# Substitutions in a nanobody against a Flavihumibacter LytTR protein

The target was a LytTR family DNA-binding domain-containing protein from Flavihumibacter.

Target sequence: MKTNYVLFKEKSTQHRISLEAILYVRSNGRHTRMYVGQSMYNISHSIQALLEQPEFANLVQIHRSFAVNICQVTAINRHELFIENLRLPIGRNFSQNVLEAFNNTT

Starting nanobody, numbered sequentially like the target: QVQLQESGGGLVQAGESLRLSCAASGGTGYILRMGWFRQAPGKEREFVASISWFDDDSYAMDFVKGRFTISRDNSKNTLYLQMNSLKPEDTAVYYCAASSSARRSTYPGDYDYWGQGTQVTVSS

Predicted starting complex, target first:
Amino acid sequence: MKTNYVLFKEKSTQHRISLEAILYVRSNGRHTRMYVGQSMYNISHSIQALLEQPEFANLVQIHRSFAVNICQVTAINRHELFIENLRLPIGRNFSQNVLEAFNNTT
Amino acid sequence: QVQLQESGGGLVQAGESLRLSCAASGGTGYILRMGWFRQAPGKEREFVASISWFDDDSYAMDFVKGRFTISRDNSKNTLYLQMNSLKPEDTAVYYCAASSSARRSTYPGDYDYWGQGTQVTVSS
């Protein structure tokens, strides 16, 4: 059963965020930053570990350092995908899977 | 909304150094590249340098290479410009700018967010 919210812990604080409000996540090697609307949260999970959780099924890896909420993506080309005016790079090894995910989302 | 605030400008003598800072706040997930522009009186806004907000790609114009160094500290959401060996022709208002695209651009129109500018004056 998919919910409208996910729960996660940042340090000692438990957060409830709307799945629809997630924009993307970015890795800086050891830590993952999740951008939700105008807010940013530090996540202790790697991108790969996060993507394995069923709550985050709408997250699609597009680059070695980025995963996006595919439901927020408004346009795509060979090199970038768009969340409104935000233009995130698509890694060469990710192109086909990103295109398939974009085309399969309503 | 993304807000950019510059600091570190001032009056210096030729040959001296100055470090500009630009603090980013509000919606910083929309920032993929940041840079510096400058505008001298009676001239158009001129690109100085930019740096990617997620990798080490940086780019600077030839007239500042070797003298100016762009850098960033993502933990503080802050962009820097270290300006060494300053000359009177470096006198300008320096603007911090940010883009929601990672691609390099020297055109002001490709930058979505701007600071108010900080004055740098280099006397001879």

All structures and binding changes described here were computed, and none was measured at the bench.

## Trial 1

The nanobody substitutions p.Thr28Val/p.Phe54Trp/p.Ser100Glu/p.Ser101Tyr gave a large predicted loss against the starting design. In CDR2, Phe54 had rested against target Arg26, Phe66 and Pro89. In CDR3, Ser100 had lain against target Asn85 and Leu86, and Ser101 had hydrogen-bonded to target Glu80. The variant could not be placed reliably. Larger side chains may have crowded these sites, and Glu100 added negative charge near the acidic Glu80.

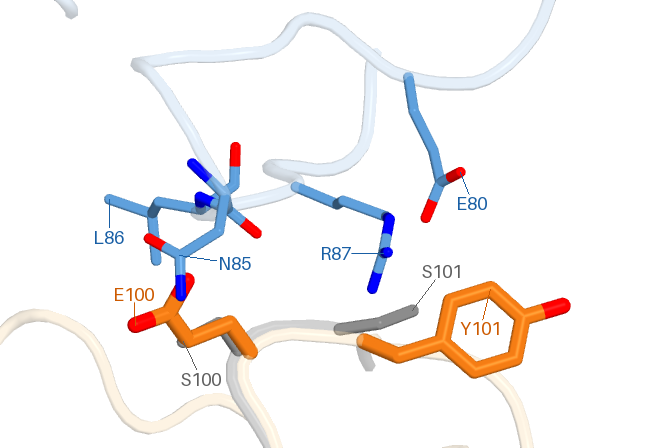
Substitutions p.Ser100Glu/p.Ser101Tyr are overlaid on the earlier pose near target Glu80, Asn85, Leu86 and Arg87, with old side chains gray, new ones orange and target residues blue. Dashes in these pictures mark polar contacts in a single prediction; the text follows the consensus of the predictions, so the two can differ.

## Trial 2

Predicted affinity decreased sharply with p.Gly27Asn/p.Leu32Tyr, both in CDR1. The backbone of Gly27 had hydrogen-bonded to target Gln38, while Leu32 had made hydrophobic contact with target Leu86 and Leu88. No dependable binding geometry emerged. Tyrosine's rigid ring and hydroxyl may have suited that leucine patch poorly, although Asn27 could also have contributed.

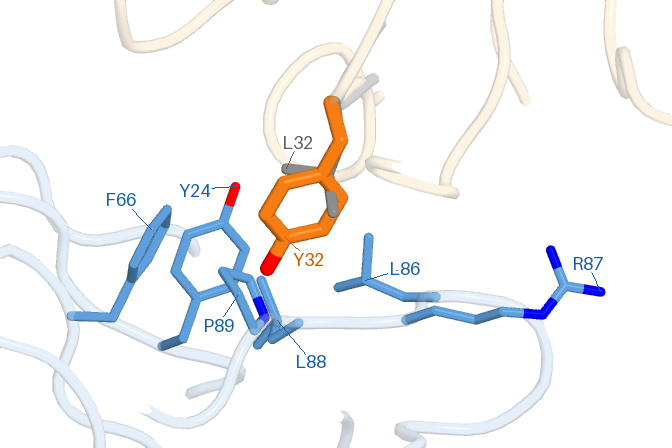
Substitution p.Leu32Tyr is overlaid on the earlier pose near target Tyr24, Leu86 and Leu88.

## Trial 3

The combination p.Thr28Ser/p.Gly29Trp/p.Tyr30His/p.Leu32Phe was predicted to be very harmful. It rewrote the stretch of CDR1 where Gly29 had made a backbone hydrogen bond to target Tyr24 and Tyr30 had leaned on target Leu23. The model found no convincing complex. Putting the largest side chain in place of glycine could have obstructed the loop's approach, but that substitution was not tested alone.

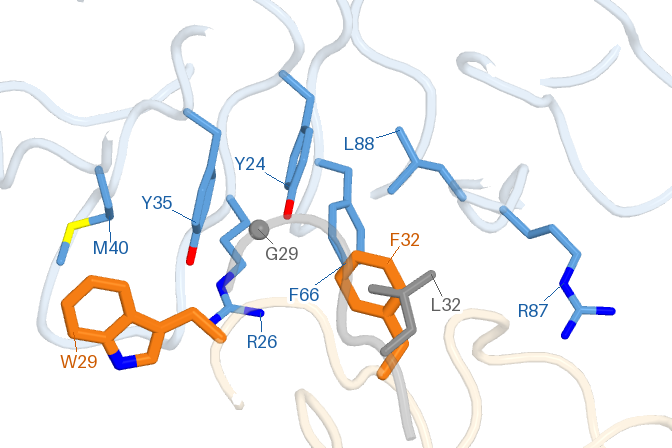
Substitutions p.Leu32Phe/p.Gly29Trp are shown with target Tyr24, Arg26, Tyr35 and Leu88.

## Trial 4

A large predicted loss followed p.Gly26Leu/p.Thr28Met/p.Leu32Phe/p.Trp53Asn. Gly26 and Thr28 had only grazed target Gln38 and Tyr35, respectively, and the backbone of Trp53 had hydrogen-bonded to target Arg26. The variant's placement was uncertain. Asparagine retains the backbone atoms for that bond, so added CDR1 bulk or a reshaped CDR2 were possible causes.

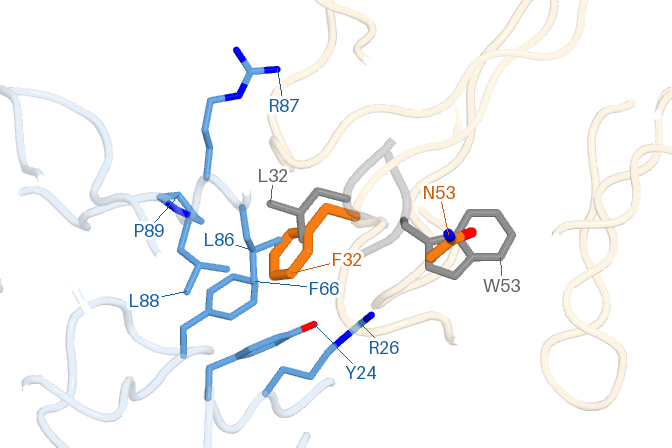
Substitutions p.Leu32Phe/p.Trp53Asn are shown with target Arg26, Phe66, Leu86 and Leu88.

## Trial 5

With p.Tyr30Phe/p.Leu32Ile, predicted affinity fell steeply. Both residues had sat against target leucines, and no reliable pose remained. The changes were chemically modest: one removed a hydroxyl, and the other moved a side-chain branch closer to the backbone. This suggested that hydrophobicity alone was insufficient here, and that shape or hydrogen bonding also mattered. The starting design remained the working design.

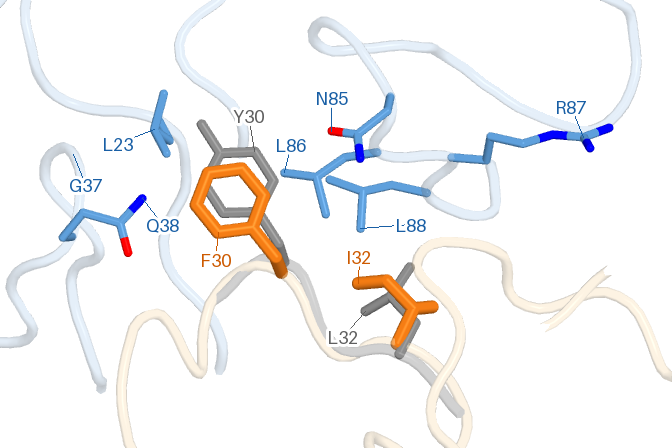
Substitutions p.Tyr30Phe/p.Leu32Ile are shown with target Leu23, Leu86 and Leu88.

## Trial 6

The pair p.Gly27Arg/p.Ser100Ala produced a predicted gain and entered the working design. Where Gly27 had offered a backbone hydrogen bond to target Gln38, Arg27 lay against that residue and formed a salt bridge with target Glu84. Ala100 kept serine's contacts with target Asn85 and Leu86 and its backbone pairing with target Arg87.

Elsewhere, nanobody Tyr30 gained contact with target Glu84 and Leu86, and Tyr113 hydrogen-bonded to target Asn85. Complementary charge and a less polar side chain beside Leu86 could both have helped, but their effects were not separated.

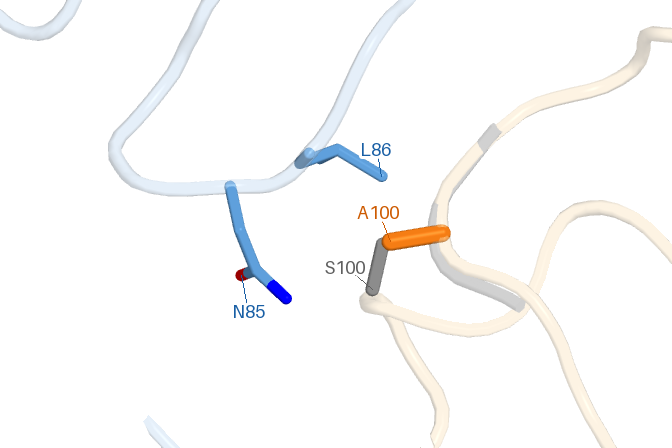
Substitution p.Ser100Ala is shown with target Asn85 and Leu86.

## Trial 7

Predicted affinity increased with p.Thr28Ile/p.Gly29Pro/p.Ser58Thr/p.Tyr107Arg, and all four were carried forward. Pro29 preserved glycine's backbone hydrogen bond to target Tyr24 while fitting its ring against target Leu23, Tyr35 and Gln38. Ile28, Thr58 and Arg107 made no lasting target contact.

Nanobody Tyr30 shifted its packing from target Glu84 to Ile83, and Phe54 reached target Ser27 and Asn28. Leu32 lost contact with target Leu88, and Trp53 lost its bond to target Arg26. Proline's added surface and restricted backbone offered a plausible, though unisolated, explanation for the gain.

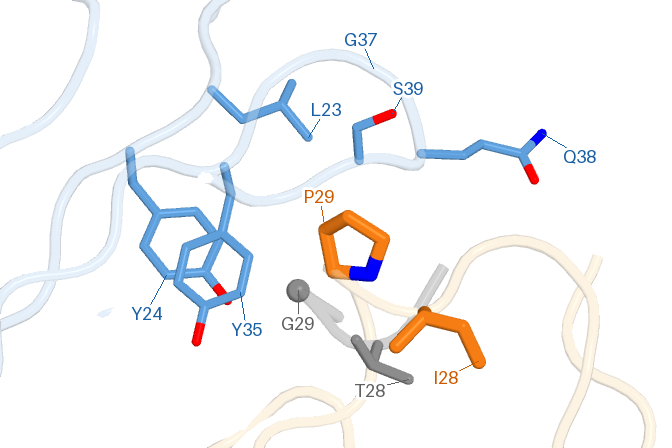
Substitutions p.Gly29Pro/p.Thr28Ile are shown with target Leu23, Tyr24, Tyr35 and Gln38.

## Trial 8

The set p.Arg27Trp/p.Pro29Lys/p.Phe54Leu/p.Tyr113Ala was predicted to be strongly harmful. It removed the charge that paired with target Glu84, the ring beside target Tyr35, the aromatic face against target Arg26 and the side chain that hydrogen-bonded to target Asn85. With all three CDRs altered and no trustworthy pose, the loss could not be traced to one position.

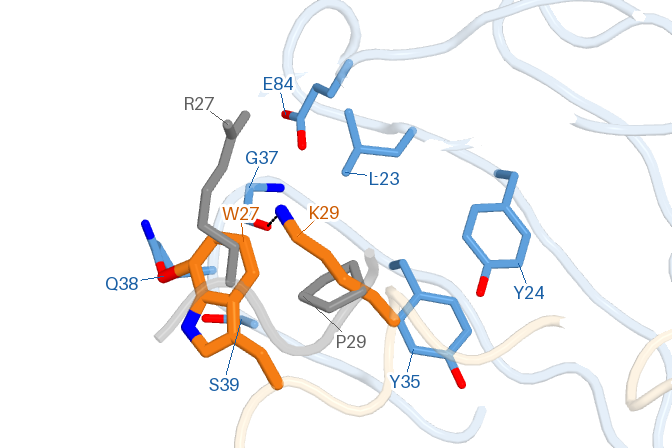
Substitutions p.Pro29Lys/p.Arg27Trp are shown with target Leu23, Tyr35, Gln38 and Glu84.

## Trial 9

Introducing p.Gly26Arg/p.Leu32Lys caused a large predicted loss. Gly26 had merely brushed target Gln38, whereas Leu32 had rested on target Leu86. The variant did not dock convincingly. Lysine may have been costly because its charge would face a hydrophobic patch, and losing glycine may have restricted the loop.

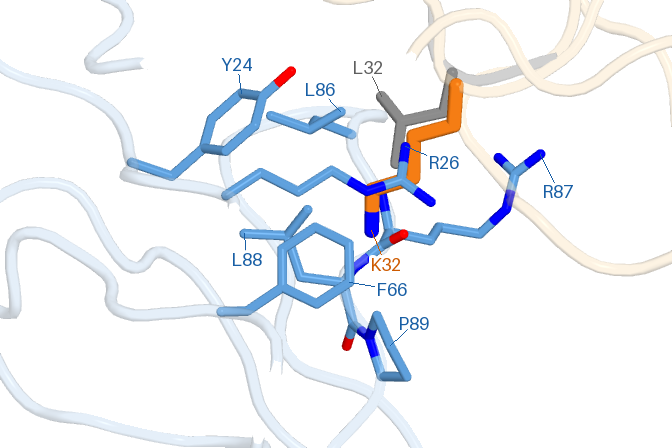
Substitution p.Leu32Lys is overlaid on the earlier pose near target Tyr24, Arg26, Leu86 and Leu88.

## Trial 10

The single CDR1 substitution p.Arg33Asn was predicted to be helpful and joined the working design. Neither residue at nanobody position 33 touched the target consistently, so direct contacts did not explain the gain. Nanobody Ala102 acquired a backbone hydrogen bond with the backbone of target Arg87, while Tyr30 stopped packing against target Ile83. The smaller, neutral residue may have let the loops settle differently, or eased repulsion from an arginine-rich target surface.

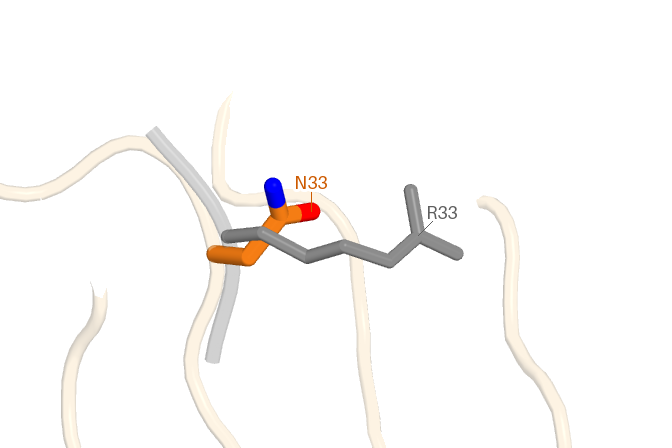
Substitution p.Arg33Asn is shown, with no target residue close enough to be drawn.

## Trial 11

Predicted affinity decreased greatly with p.Pro29Thr/p.Tyr30Met/p.Ala102Glu/p.Asp112Asn. Thr29 kept the bond to target Tyr24 and added one to the backbone of target Gly37, but left target Leu23. Met30 still touched target Leu86, yet lacked tyrosine's hydrogen bonds to target Glu84 and the Ile83 backbone.

Glu102 gained a salt bridge with target Arg26 and contact with target Phe66 and Pro89. Neutral Asn112, however, gave up aspartate's salt bridge with target Arg87, and Tyr113 lost its bond to target Asn85. The new interactions apparently did not make up for those lost along target residues 83 to 87.

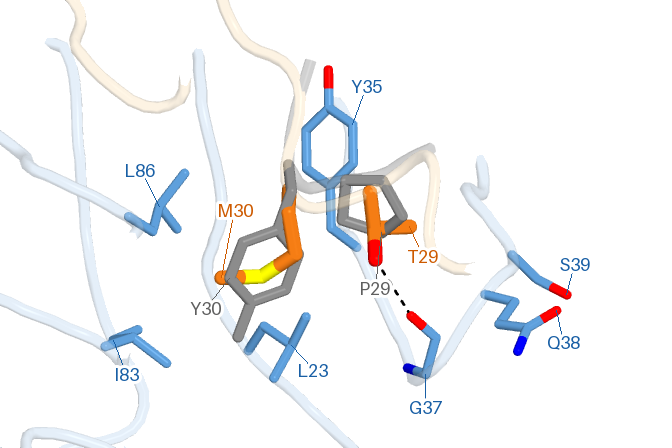
Substitutions p.Pro29Thr/p.Tyr30Met are shown with target Leu23, Tyr35, Gly37, Ile83 and Leu86.

## Trial 12

The variant p.Gly26Leu/p.Phe54Gln/p.Ser101Ile/p.Tyr113Asp showed a large predicted loss. Phe54 had covered target Arg26, Ser27, Asn28 and Arg33, Ser101 had lain against target Arg87, and Tyr113 had bonded to target Asn85. No credible pose was found. Aromatic rings pair well with arginines, which glutamine may have failed to match, and aspartate lacks tyrosine's reach. Any of the four could have contributed.

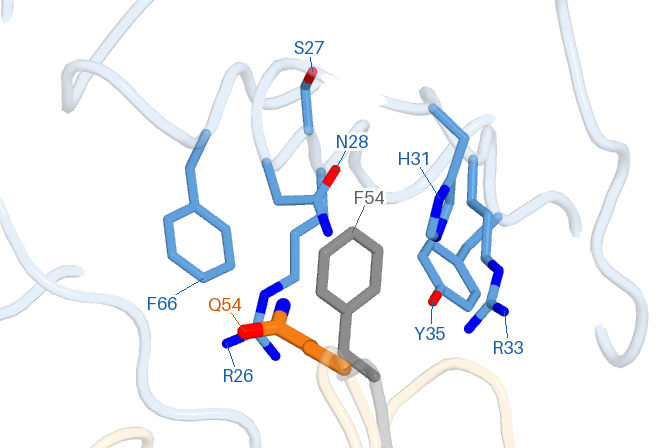
Substitution p.Phe54Gln is overlaid on the earlier pose near target Arg26, Ser27, Asn28 and Arg33.

## Trial 13

Combining p.Arg27Gly/p.Pro29Phe/p.Ala100Gly/p.Gly109Ser was predicted to be highly harmful. Restoring Gly27 removed the salt bridge with target Glu84. Phe29 touched target Gly37 and Gln38 but lost proline's contacts with target Leu23, Tyr24 and Tyr35. Gly100 kept the backbone pairing with target Arg87 but no longer lay against target Asn85 and Leu86, suggesting that alanine's methyl group had filled useful space. Position 109 stayed clear of the target.

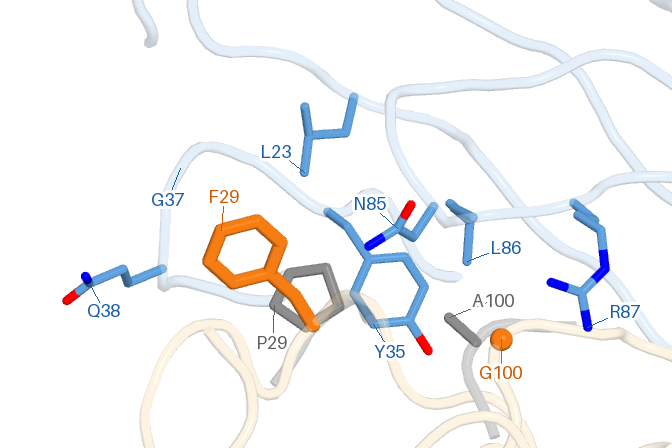
Substitutions p.Pro29Phe/p.Ala100Gly are shown with target Tyr35, Gly37, Gln38, Asn85 and Leu86.

## Trial 14

The pair p.Tyr30Arg/p.Leu32Phe brought a large predicted loss. Arg30 replaced tyrosine's hydrogen bonds with a salt bridge to target Glu84, and Phe32 reached target Tyr24 and Leu88 as well as Leu86. Meanwhile, nanobody Arg27 lost its own bridge to Glu84, and Pro29 lost its hold on target Leu23 and Tyr24. Arg30 may have competed with Arg27, and the larger ring may have displaced CDR1, so attractive local contacts came at their neighbours' expense.

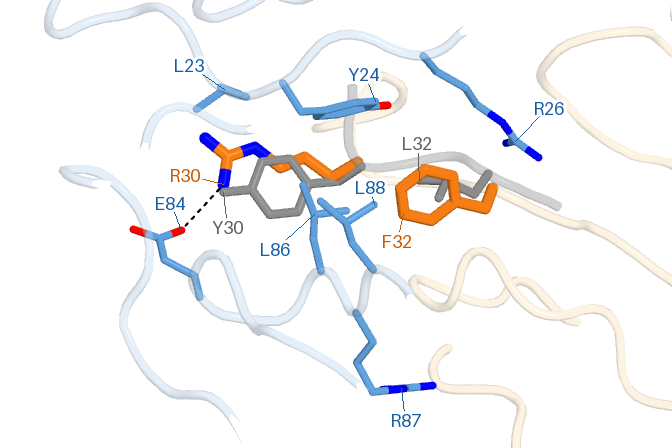
Substitutions p.Leu32Phe/p.Tyr30Arg are shown with target Tyr24, Glu84, Leu86 and Leu88.

## Trial 15

On its own, p.Ser99Tyr sharply decreased predicted affinity. This CDR3 serine had made only glancing contact with target Arg87, yet the variant could not be positioned reliably. A bulky ring may have disturbed the adjoining residues that paired with the target's backbone. Sparse contact evidently did not guarantee spare room.

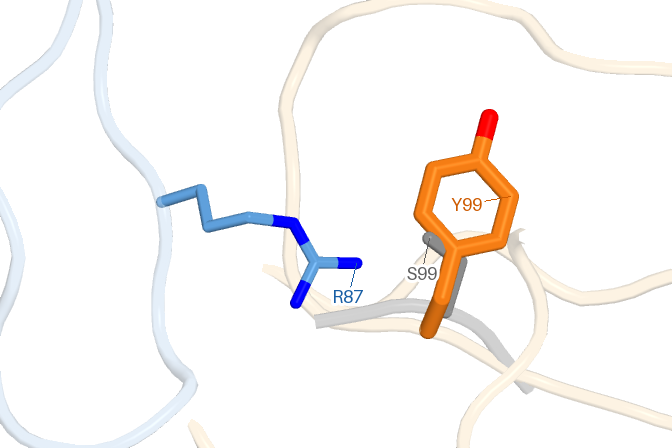
Substitution p.Ser99Tyr is overlaid on the earlier pose beside target Arg87.

## Trial 16

The CDR3 substitutions p.Ser99Val/p.Tyr113Arg were predicted to be very harmful. Val99, like serine, only skimmed target Arg87. Arg113 made no persistent contact in place of tyrosine's hydrogen bond to target Asn85, and nanobody Ala102 lost its backbone bond to Arg87. Branching at position 99 may have disturbed the loop, consistent with a preference for small residues there, but the change at 113 could equally have been responsible.

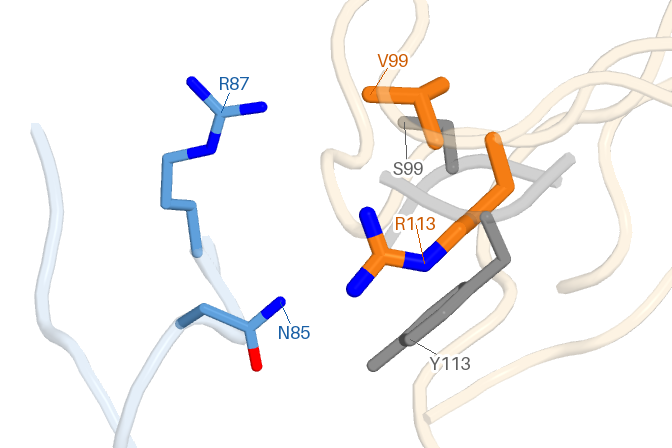
Substitutions p.Ser99Val/p.Tyr113Arg are shown with target Asn85 and Arg87.

## Trial 17

With p.Leu32Tyr/p.Ala100Ser came a large predicted loss. Both original residues had touched target Leu86, and the variant had no well-defined pose. Ser100 had been compatible with the starting complex, whereas Tyr32 had also accompanied a loss of the pose in trial 2. That cast more suspicion on tyrosine, without isolating it.

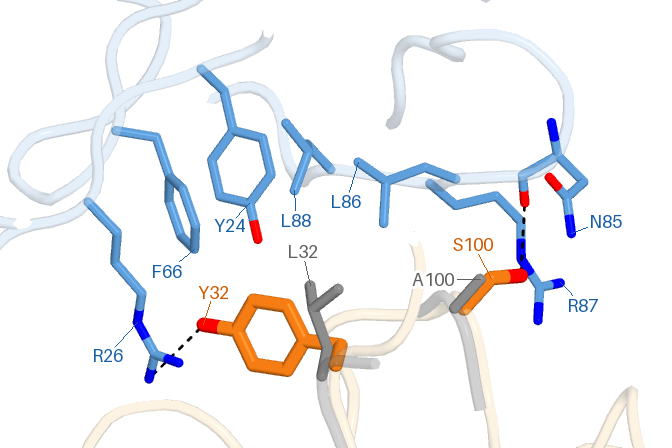
Substitutions p.Leu32Tyr/p.Ala100Ser are shown with target Tyr24, Asn85, Leu86 and Arg87.

## The final design

The best design was the working design from trial 10, carrying p.Gly27Arg/p.Thr28Ile/p.Gly29Pro/p.Arg33Asn/p.Ser58Thr/p.Ser100Ala/p.Tyr107Arg. It showed a large predicted gain over the start, with a confidently modelled interface.

Final sequence: QVQLQESGGGLVQAGESLRLSCAASGRIPYILNMGWFRQAPGKEREFVASISWFDDDTYAMDFVKGRFTISRDNSKNTLYLQMNSLKPEDTAVYYCAASASARRSTRPGDYDYWGQGTQVTVSS

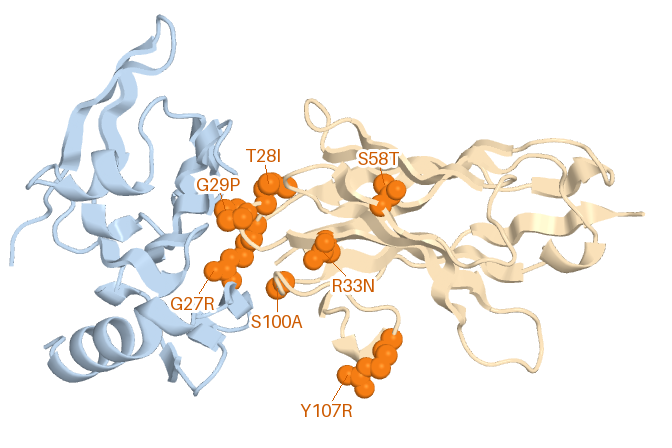
The final complex is shown with the target pale blue, the nanobody pale orange and side chains that differ from the start as orange spheres.

## What the predictions favored

Target residues 83 to 87 carried much of the interface. The predictions favored a positive Arg27 opposite target Glu84, a negative Asp112 opposite target Arg87, and tyrosines at 30 and 113 to hydrogen-bond with target Ile83, Glu84 and Asn85. They favored small side chains from 99 to 102, with Ala100 against target Leu86 and the backbones of Ala100 and Ala102 paired with target Arg87.

Elsewhere, the preferred shapes were a compact Pro29 against target Leu23 and Tyr35, an aliphatic Leu32 on target Leu86, and an aromatic Phe54 across target Arg26 and Arg33. At nanobody position 33, asparagine was favored over arginine despite making no steady contact.

The predictions argued against bulk at 99 and against trading established contacts for new ones. Every variant that replaced Gly26, Tyr30, Leu32, Phe54 or Tyr113 also showed a large predicted loss, although each carried other substitutions, leaving the individual costs uncertain.